# Fitting a nanobody to a Vibrio excisionase

How do you grip a surface where greasy side chains sit next to charged ones? Burying the first kind pays off, while stripping water from the second has a cost. That is the problem posed by this site on an excisionase from the Vibrio harveyi group, and our binder is a 124-residue nanobody. All structures and binding outcomes here come from prediction rather than experiment.

The target: MLIPIEEWQKTEFDPPLTRRQLLTIASSGQISPLPVKVCGKWRVQHNAKYVGRLAANDDSLDPELQRLLS

The starting nanobody: QVQLVESVGGLVQPGDSLRLSCAASGPTSSIGAMAWFRQVPGKEREFVSHINRYLDIYYADSVEGRFTISRDSAKRTVYLQMNTLAPEDTAAYYCAASPLLFGRIYEEEIYASWGQGTLVTVSS

This is the structural model for those sequences.
């Protein structure tokens, strides 16, 4: 079941994320399963988890890309 | 695993300042955020301050305006500048690290690595 990211985030974060932070994690692969955008609004599975990622030093990035960014 | 070592604390008088540091070693590229907690003997550890890699900074209400968290450019050391110390600030101070940028930052559960603690005593 897909729910609005704004509702989902209430139990995942304290303090709550700003809108900018929510849009960033929604569009950058930091939520599993991946969010979907429906009619211009981000939705997530009701049981989705924040799994995180640091773009500048994200170990889950392609090893070749990680070398270029370091 | 990430290892955290706090600086030596101290005994100070009310109104004094003290700066703690916490050096991280090991796979420090995996650190998304660092925090300080403190514990008065016989009580639960309580949140003090938090900084993440995006430089979002948070403080407990009891220390805001008096304490300042910061991070060096290498992102291996976090500091806690404690000004206007009072007897109520007497505690063991612990450094902690989380692999996540965001989360329930006031709770211990997101912090995967912890230092051994350092005692700060403010005389009454």
């Amino acid at each position: 079941m897909l729910i609005p990211i704004e509702e989902w985030q209430k139990t995942e974060f304290d303090p709550p994320l700003t809108r900018r932070q929510l849009l960033t994690i929604a569009s950058s692969g930091q939520i599993s399963p991946l969010p979907v955008k429906v009619c211009g609004k981000w939705r997530v599975q009701h049981n989705a988890k924040y799994v995180g990622r640091l773009a500048a030093n994200d170990d889950s990035l392609d090893p070749e890309l990680q070398r270029l960014l370091s | 695993q990430v290892q955290l070592v706090e600086s030596v604390g101290g005994l100070v008088q009310p109104g004094d300042s003290l700066r703690l540091s916490c050096a991280a070693s090991g796979p420090t590229s995996s650190i998304g955020a660092m925090a300080w907690f403190r514990q008065v003997p016989g009580k639960e550890r309580e949140f003090v301050s938090h900084i993440n890699r995006y430089l979002d900074i948070y403080y407990a209400d009891s220390v805001e305006g008096r304490f300042t968290i910061s991070r060096d450019s290498a992102k291996r050391t976090v500091y806690l500048q404690m000004n206007t110390l009072a007897p109520e600030d007497t505690a063991a101070y612990y450094c902690a690290a989380s692999p996540l940028l965001f989360g329930r930052i006031y709770e211990e559960e997101i912090y995967a690595s912890w230092g051994q603690g350092t005692l700060v005593t403010v005389s009454s």

Numbering runs sequentially along each chain, without an antibody scheme. At the outset, the binder's CDR3 loop lies along the target's Thr11 to Pro15 and reaches Tyr50, while CDR2 meets Pro15 and Gln21. Every swap is in the binder, and each mutant is compared with the template, the best design so far.

## 1. What does a ring do at position 104?

With p.Arg104Phe in CDR3, predicted affinity falls sharply. Arginine hydrogen-bonds to the backbone of the target's Thr11 and rests against Phe13 and Asp14. Phenylalanine keeps the packing and adds Glu12, but cannot make the bond, and the pose shifts. This acidic stretch probably prefers a positively charged donor.

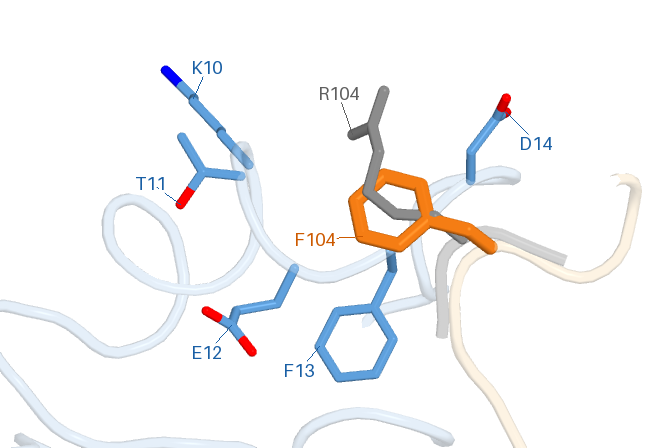
The p.Arg104Phe swap beside the target's Thr11 to Asp14, with the old side chain gray, the new one orange and target residues blue. Dashes in these pictures mark polar contacts in a single prediction; a bond that most other predictions lack is treated as absent in the text.

## 2. Can CDR1 and CDR3 change together?

Combining p.Ser29Thr, p.Gly103Val and p.Tyr106Met brings a large predicted loss, with no reliable pose. In the template, Ser29 only grazes the target, Gly103 makes a backbone-to-backbone hydrogen bond with its Asp14, and Tyr106 covers Asp14 and Pro15. Valine may not adopt the backbone shape glycine allows, though no swap is isolated.

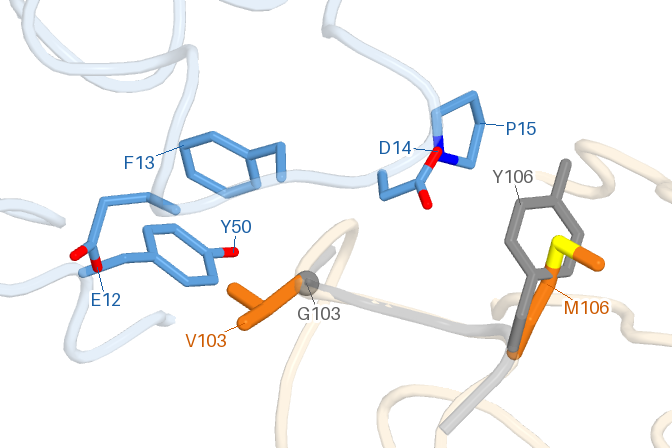
The p.Gly103Val and p.Tyr106Met swaps, overlaid on the template's pose near the target's Asp14 and Pro15.

## 3. What if CDR2 sheds its charges?

The modelled interaction gets stronger with p.Arg53Tyr, p.Tyr54Phe and p.Asp56Asn. Tyr53 packs against the target's Leu54, which arginine only brushed, and Leu61. Phe54 meets Gln66 and Leu69, where tyrosine had no steady partner. Asn56 loses aspartate's hydrogen bond to Gln21, and the binder's Phe102 trades Ile25 for Leu69.

Covering leucines plausibly drives the gain, but the credit is shared. This mutant becomes the template.

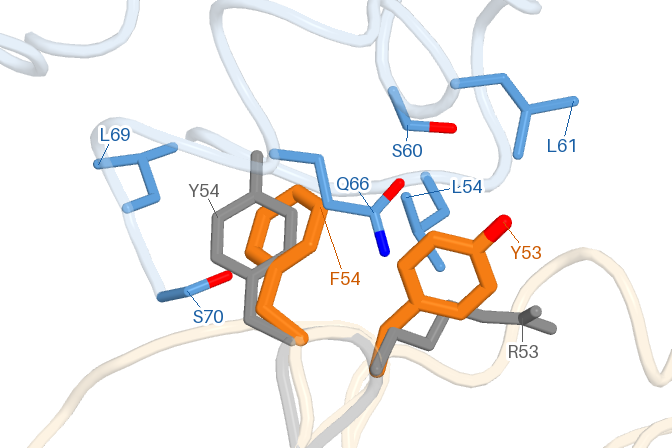
The p.Arg53Tyr and p.Tyr54Phe swaps near the target's Leu54, Leu61, Gln66 and Leu69, with the old binder overlaid on the new pose.

## 4. How does a more polar CDR3 fare?

The calculation strongly disfavors p.Leu100His, p.Phe102Tyr and p.Ile105Arg together, and finds no convincing pose. In the template, Leu100 lies on the target's Tyr50 and Val51, Phe102 nestles among Phe13, Leu17, Gln21, Tyr50 and Leu69, and Ile105 covers Pro15 while its backbone bonds to Asp14. Polar groups may be costly on these largely greasy surfaces.

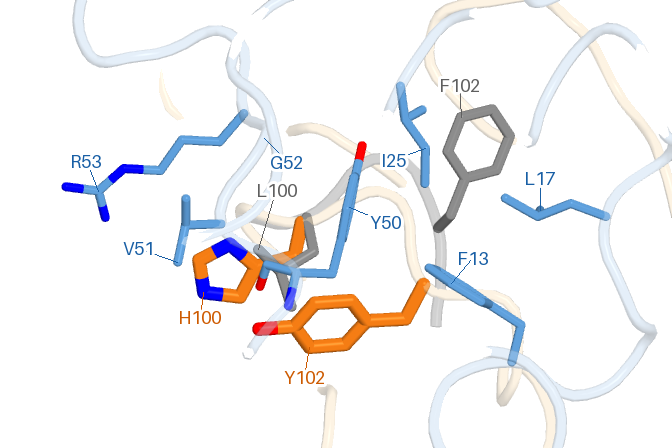
The p.Leu100His and p.Phe102Tyr swaps, overlaid on the template's pose near the target's Phe13, Leu17, Tyr50 and Val51.

## 5. Are tyrosines 58 and 106 replaceable?

Pairing p.Tyr58Leu in CDR2 with p.Tyr106Trp in CDR3 makes the modelled interaction much weaker, and its placement uncertain. Both tyrosines sit against the target's Pro15. Aromatic rings pack well on proline, so removing one and enlarging the other may spoil the fit.

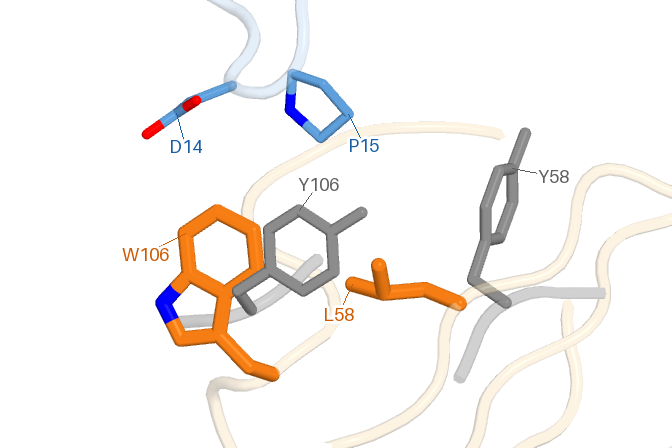
The p.Tyr58Leu and p.Tyr106Trp swaps beside the target's Asp14 and Pro15.

## 6. What about a smaller residue at 106?

On its own, p.Tyr106Val produces a steep predicted loss. Tyrosine covers the target's Asp14 and Pro15, whereas valine hardly reaches Asp14. The pose moves, and the binder's Phe102 loses Leu69. The ring seems to help seat the whole loop.

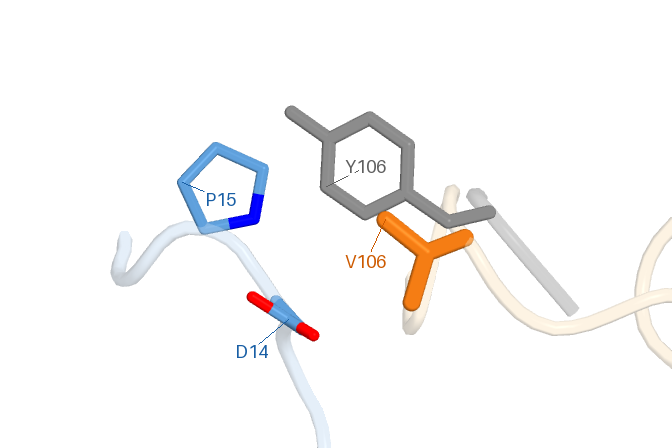
The p.Tyr106Val swap beside the target's Asp14 and Pro15.

## 7. What follows from a set that reverses a charge?

Predicted affinity plunges with p.Ser30Gln, p.Leu101Phe and p.Arg104Glu, leaving no dependable pose. In the template, Ser30 in CDR1 has no steady partner, Leu101 in CDR3 touches the target's Leu54, and Arg104 bonds to Thr11. Glutamate cannot donate that bond and may be repelled by the target's Glu12 and Asp14, though the other swaps could contribute.

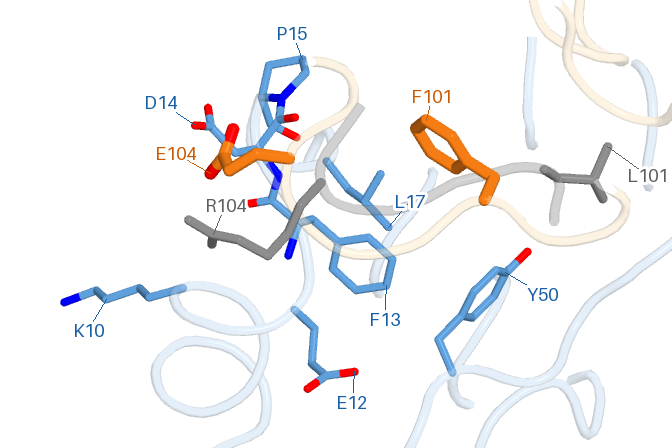
The p.Leu101Phe and p.Arg104Glu swaps, overlaid on the template's pose near the target's Glu12, Asp14 and Tyr50.

## 8. Does bulk matter at position 29?

With p.Ser29Trp in CDR1, predicted affinity stays about level. Serine skims the target's Leu54 and Ala55, and tryptophan merely skims Leu54 and Asp58. The large ring apparently finds little to bury itself against, and the template stays.

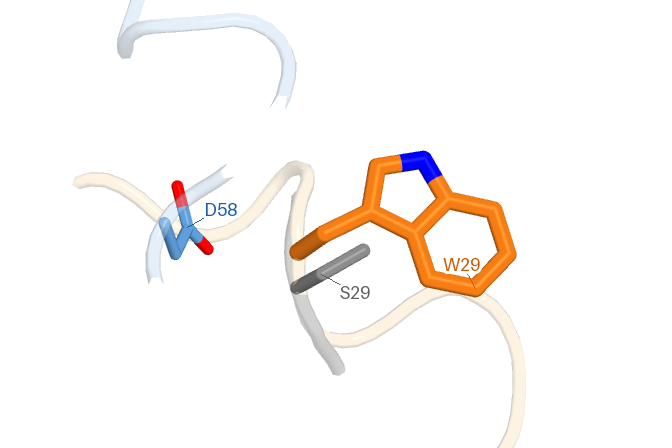
The p.Ser29Trp swap near the target's Asp58.

## 9. How do phenylalanine at 30 and methionine at 101 fare?

The calculation favors p.Ser30Phe in CDR1 with p.Leu101Met in CDR3. Phe30 brushes the target's Leu54 and Ala56, where serine had no regular contact. Met101 gives up leucine's packing on Leu54 for light touches on Gln30, Tyr50 and Leu61. Such faint contacts do not readily explain the gain, but both swaps enter the template.

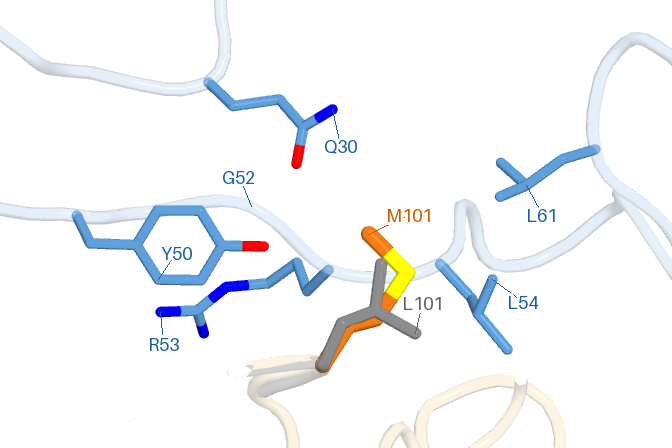
The p.Leu101Met swap among the target's Gln30, Tyr50, Leu54 and Leu61.

## 10. What does one hydroxyl do at 102?

Alone, p.Phe102Tyr in CDR3 weakens the modelled interaction. The ring keeps the target's Phe13, Leu17, Gln21 and Tyr50, adds Ile25, and exchanges packing on Leu69 for a hydrogen bond to its backbone. Meanwhile, the binder's Phe54 loses Leu61. The new bond probably fails to repay the lost packing and the burial of a hydroxyl.

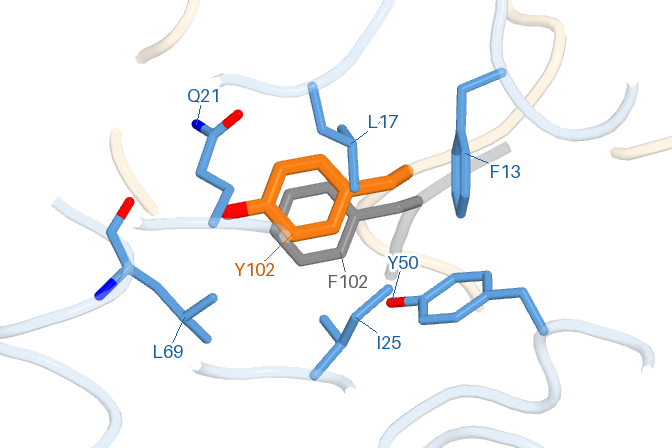
The p.Phe102Tyr swap among the target's Phe13, Leu17, Gln21, Ile25, Tyr50 and Leu69.

## 11. Does position 53 need to be aromatic?

The calculation is roughly indifferent to p.Tyr53Ile in CDR2. Tyrosine packs on the target's Leu61 and Gln66 and bonds to the Leu61 backbone, while isoleucine keeps only the Leu61 packing. Elsewhere, the binder's Phe102 gains Ile25, Phe54 loses Leu61 and Arg104 loses Glu12. Hydrophobic contact looks sufficient here, though the template keeps tyrosine.

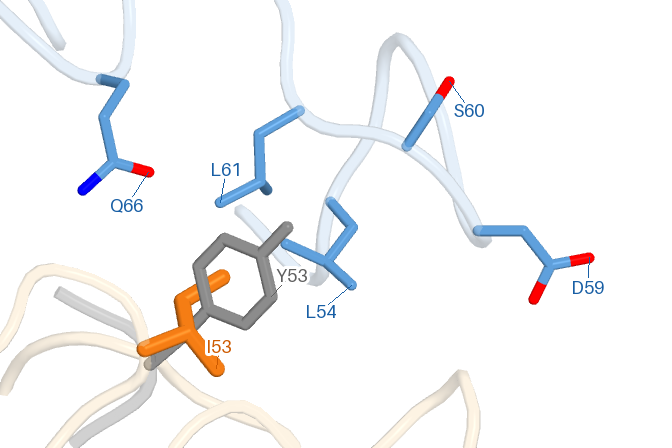
The p.Tyr53Ile swap beside the target's Leu61 and Gln66.

## 12. What does serine do at position 33?

Predicted affinity rises with p.Ala33Ser in CDR1. Neither residue touches the target steadily, but the binder's Phe30 now packs against the target's Asp59. Serine may subtly reposition the loop, although the contacts reveal no mechanism. The swap joins the template.

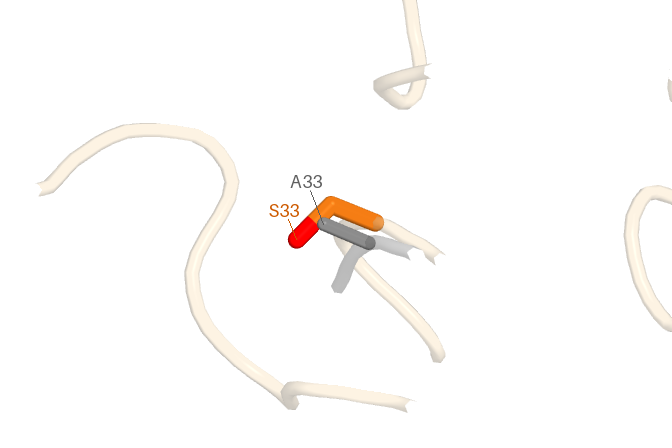
The p.Ala33Ser swap, with no target residue near enough to draw.

## 13. Can positions 54, 102 and 104 change at once?

Together, p.Phe54Asn, p.Phe102Met and p.Arg104Tyr give a heavy predicted loss and no credible pose. The template's Phe54 covers the target's Leu61, Gln66, Leu69 and Ser70, Phe102 fills the pocket by Phe13, and Arg104 bonds to Thr11. Losing hydrophobic cover, ring shape or positive charge could each be responsible.

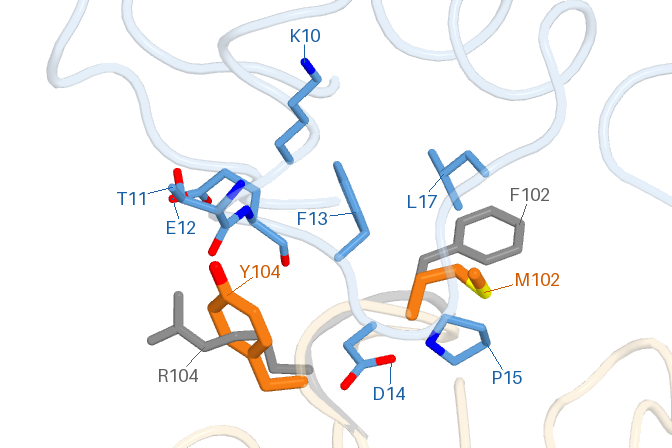
The p.Phe102Met and p.Arg104Tyr swaps, overlaid on the template's pose near the target's Thr11 to Pro15 and Leu17.

## 14. How much size does position 54 require?

With p.Phe54Val in CDR2, the modelled interaction is essentially unchanged. Valine loses the target's Leu61 but holds Gln66, Leu69 and Ser70. Other binder residues may compensate: Tyr53 reaches Ser60, Asn56 hydrogen-bonds to Gln21 and Phe102 picks up Ile25. A smaller hydrophobe appears adequate, but Phe54 stays in the template.

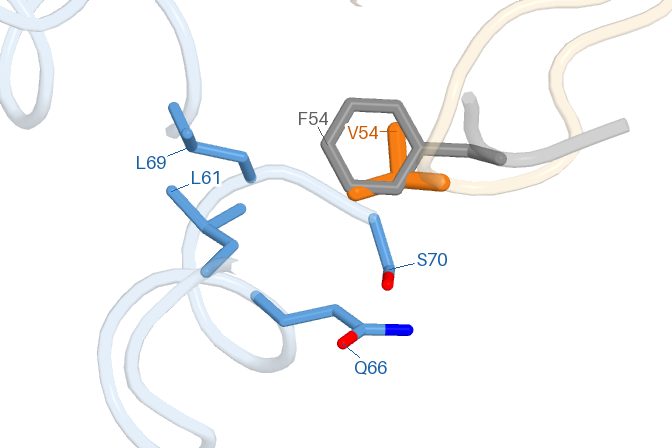
The p.Phe54Val swap beside the target's Leu61, Gln66, Leu69 and Ser70.

## 15. Can the ring move from 102 to 103?

The CDR3 pair p.Phe102Asn and p.Gly103Tyr is strongly disfavored by the calculation, which settles on no trustworthy pose. Asparagine would leave the target's pocket by Phe13 and Leu17 poorly filled. Tyrosine may crowd the spot where glycine's backbone meets Asp14, and either swap could be to blame.

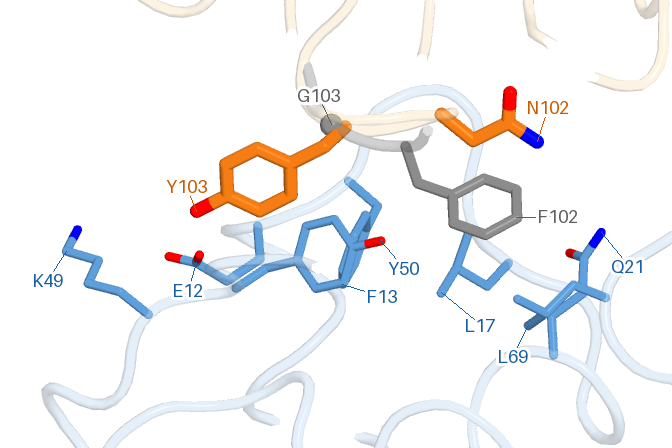
The p.Phe102Asn and p.Gly103Tyr swaps, overlaid on the template's pose near the target's Phe13, Leu17, Gln21 and Tyr50.

## 16. What about tyrosine at 103 with histidine at 106?

Predicted affinity drops steeply with p.Gly103Tyr and p.Tyr106His, and the pose is unresolved. Both CDR3 positions meet the target's Asp14 in the template, through glycine's backbone and tyrosine's ring. Every mutant replacing Gly103 fares badly, but each carries another swap, so a need for glycine remains an inference.

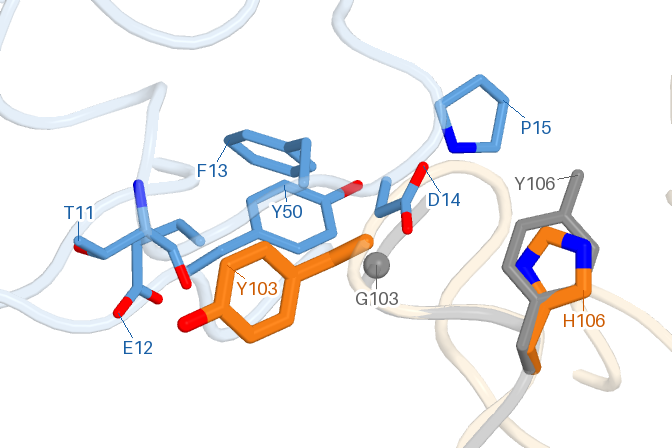
The p.Gly103Tyr and p.Tyr106His swaps, overlaid on the template's pose near the target's Phe13, Asp14 and Pro15.

## What does this target want?

The best design is mutant 12, carrying p.Ser30Phe, p.Ala33Ser, p.Arg53Tyr, p.Tyr54Phe, p.Asp56Asn and p.Leu101Met. Its modelled interaction is much stronger than the starting one, and its interface is confidently predicted.

Its sequence: QVQLVESVGGLVQPGDSLRLSCAASGPTSFIGSMAWFRQVPGKEREFVSHINYFLNIYYADSVEGRFTISRDSAKRTVYLQMNTLAPEDTAAYYCAASPLMFGRIYEEEIYASWGQGTLVTVSS

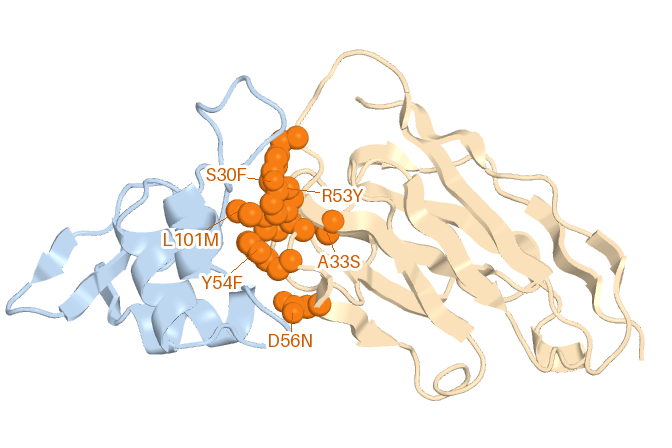
The final complex, with the target pale blue, the binder pale orange and side chains that differ from the start as orange spheres.

The predictions favor a CDR3 whose backbone pairs with the target's Asp14 at positions 103 and 105. Single swaps support phenylalanine at 102 for the mostly hydrophobic pocket, arginine at 104 for the Thr11 backbone, and tyrosine at 106 against Asp14. Keeping Gly103, Leu100 on the target's Tyr50 and Val51, and Tyr58 and Ile105 on its Pro15 also looks prudent, though these were changed only in groups.

Around that core, the calculation favors hydrophobic residues at 53 and 54, aromatic or branched, against the target's Leu61 and Leu69. It also favors Ser33, and Phe30 with Met101 as a pair, both ending up against the target's Arg53. Bulk at 29 brings no predicted benefit. The changes to avoid, by these predictions, are polar groups at 102, loss of the positive charge at 104, a small residue at 106 and, probably, any side chain at 103.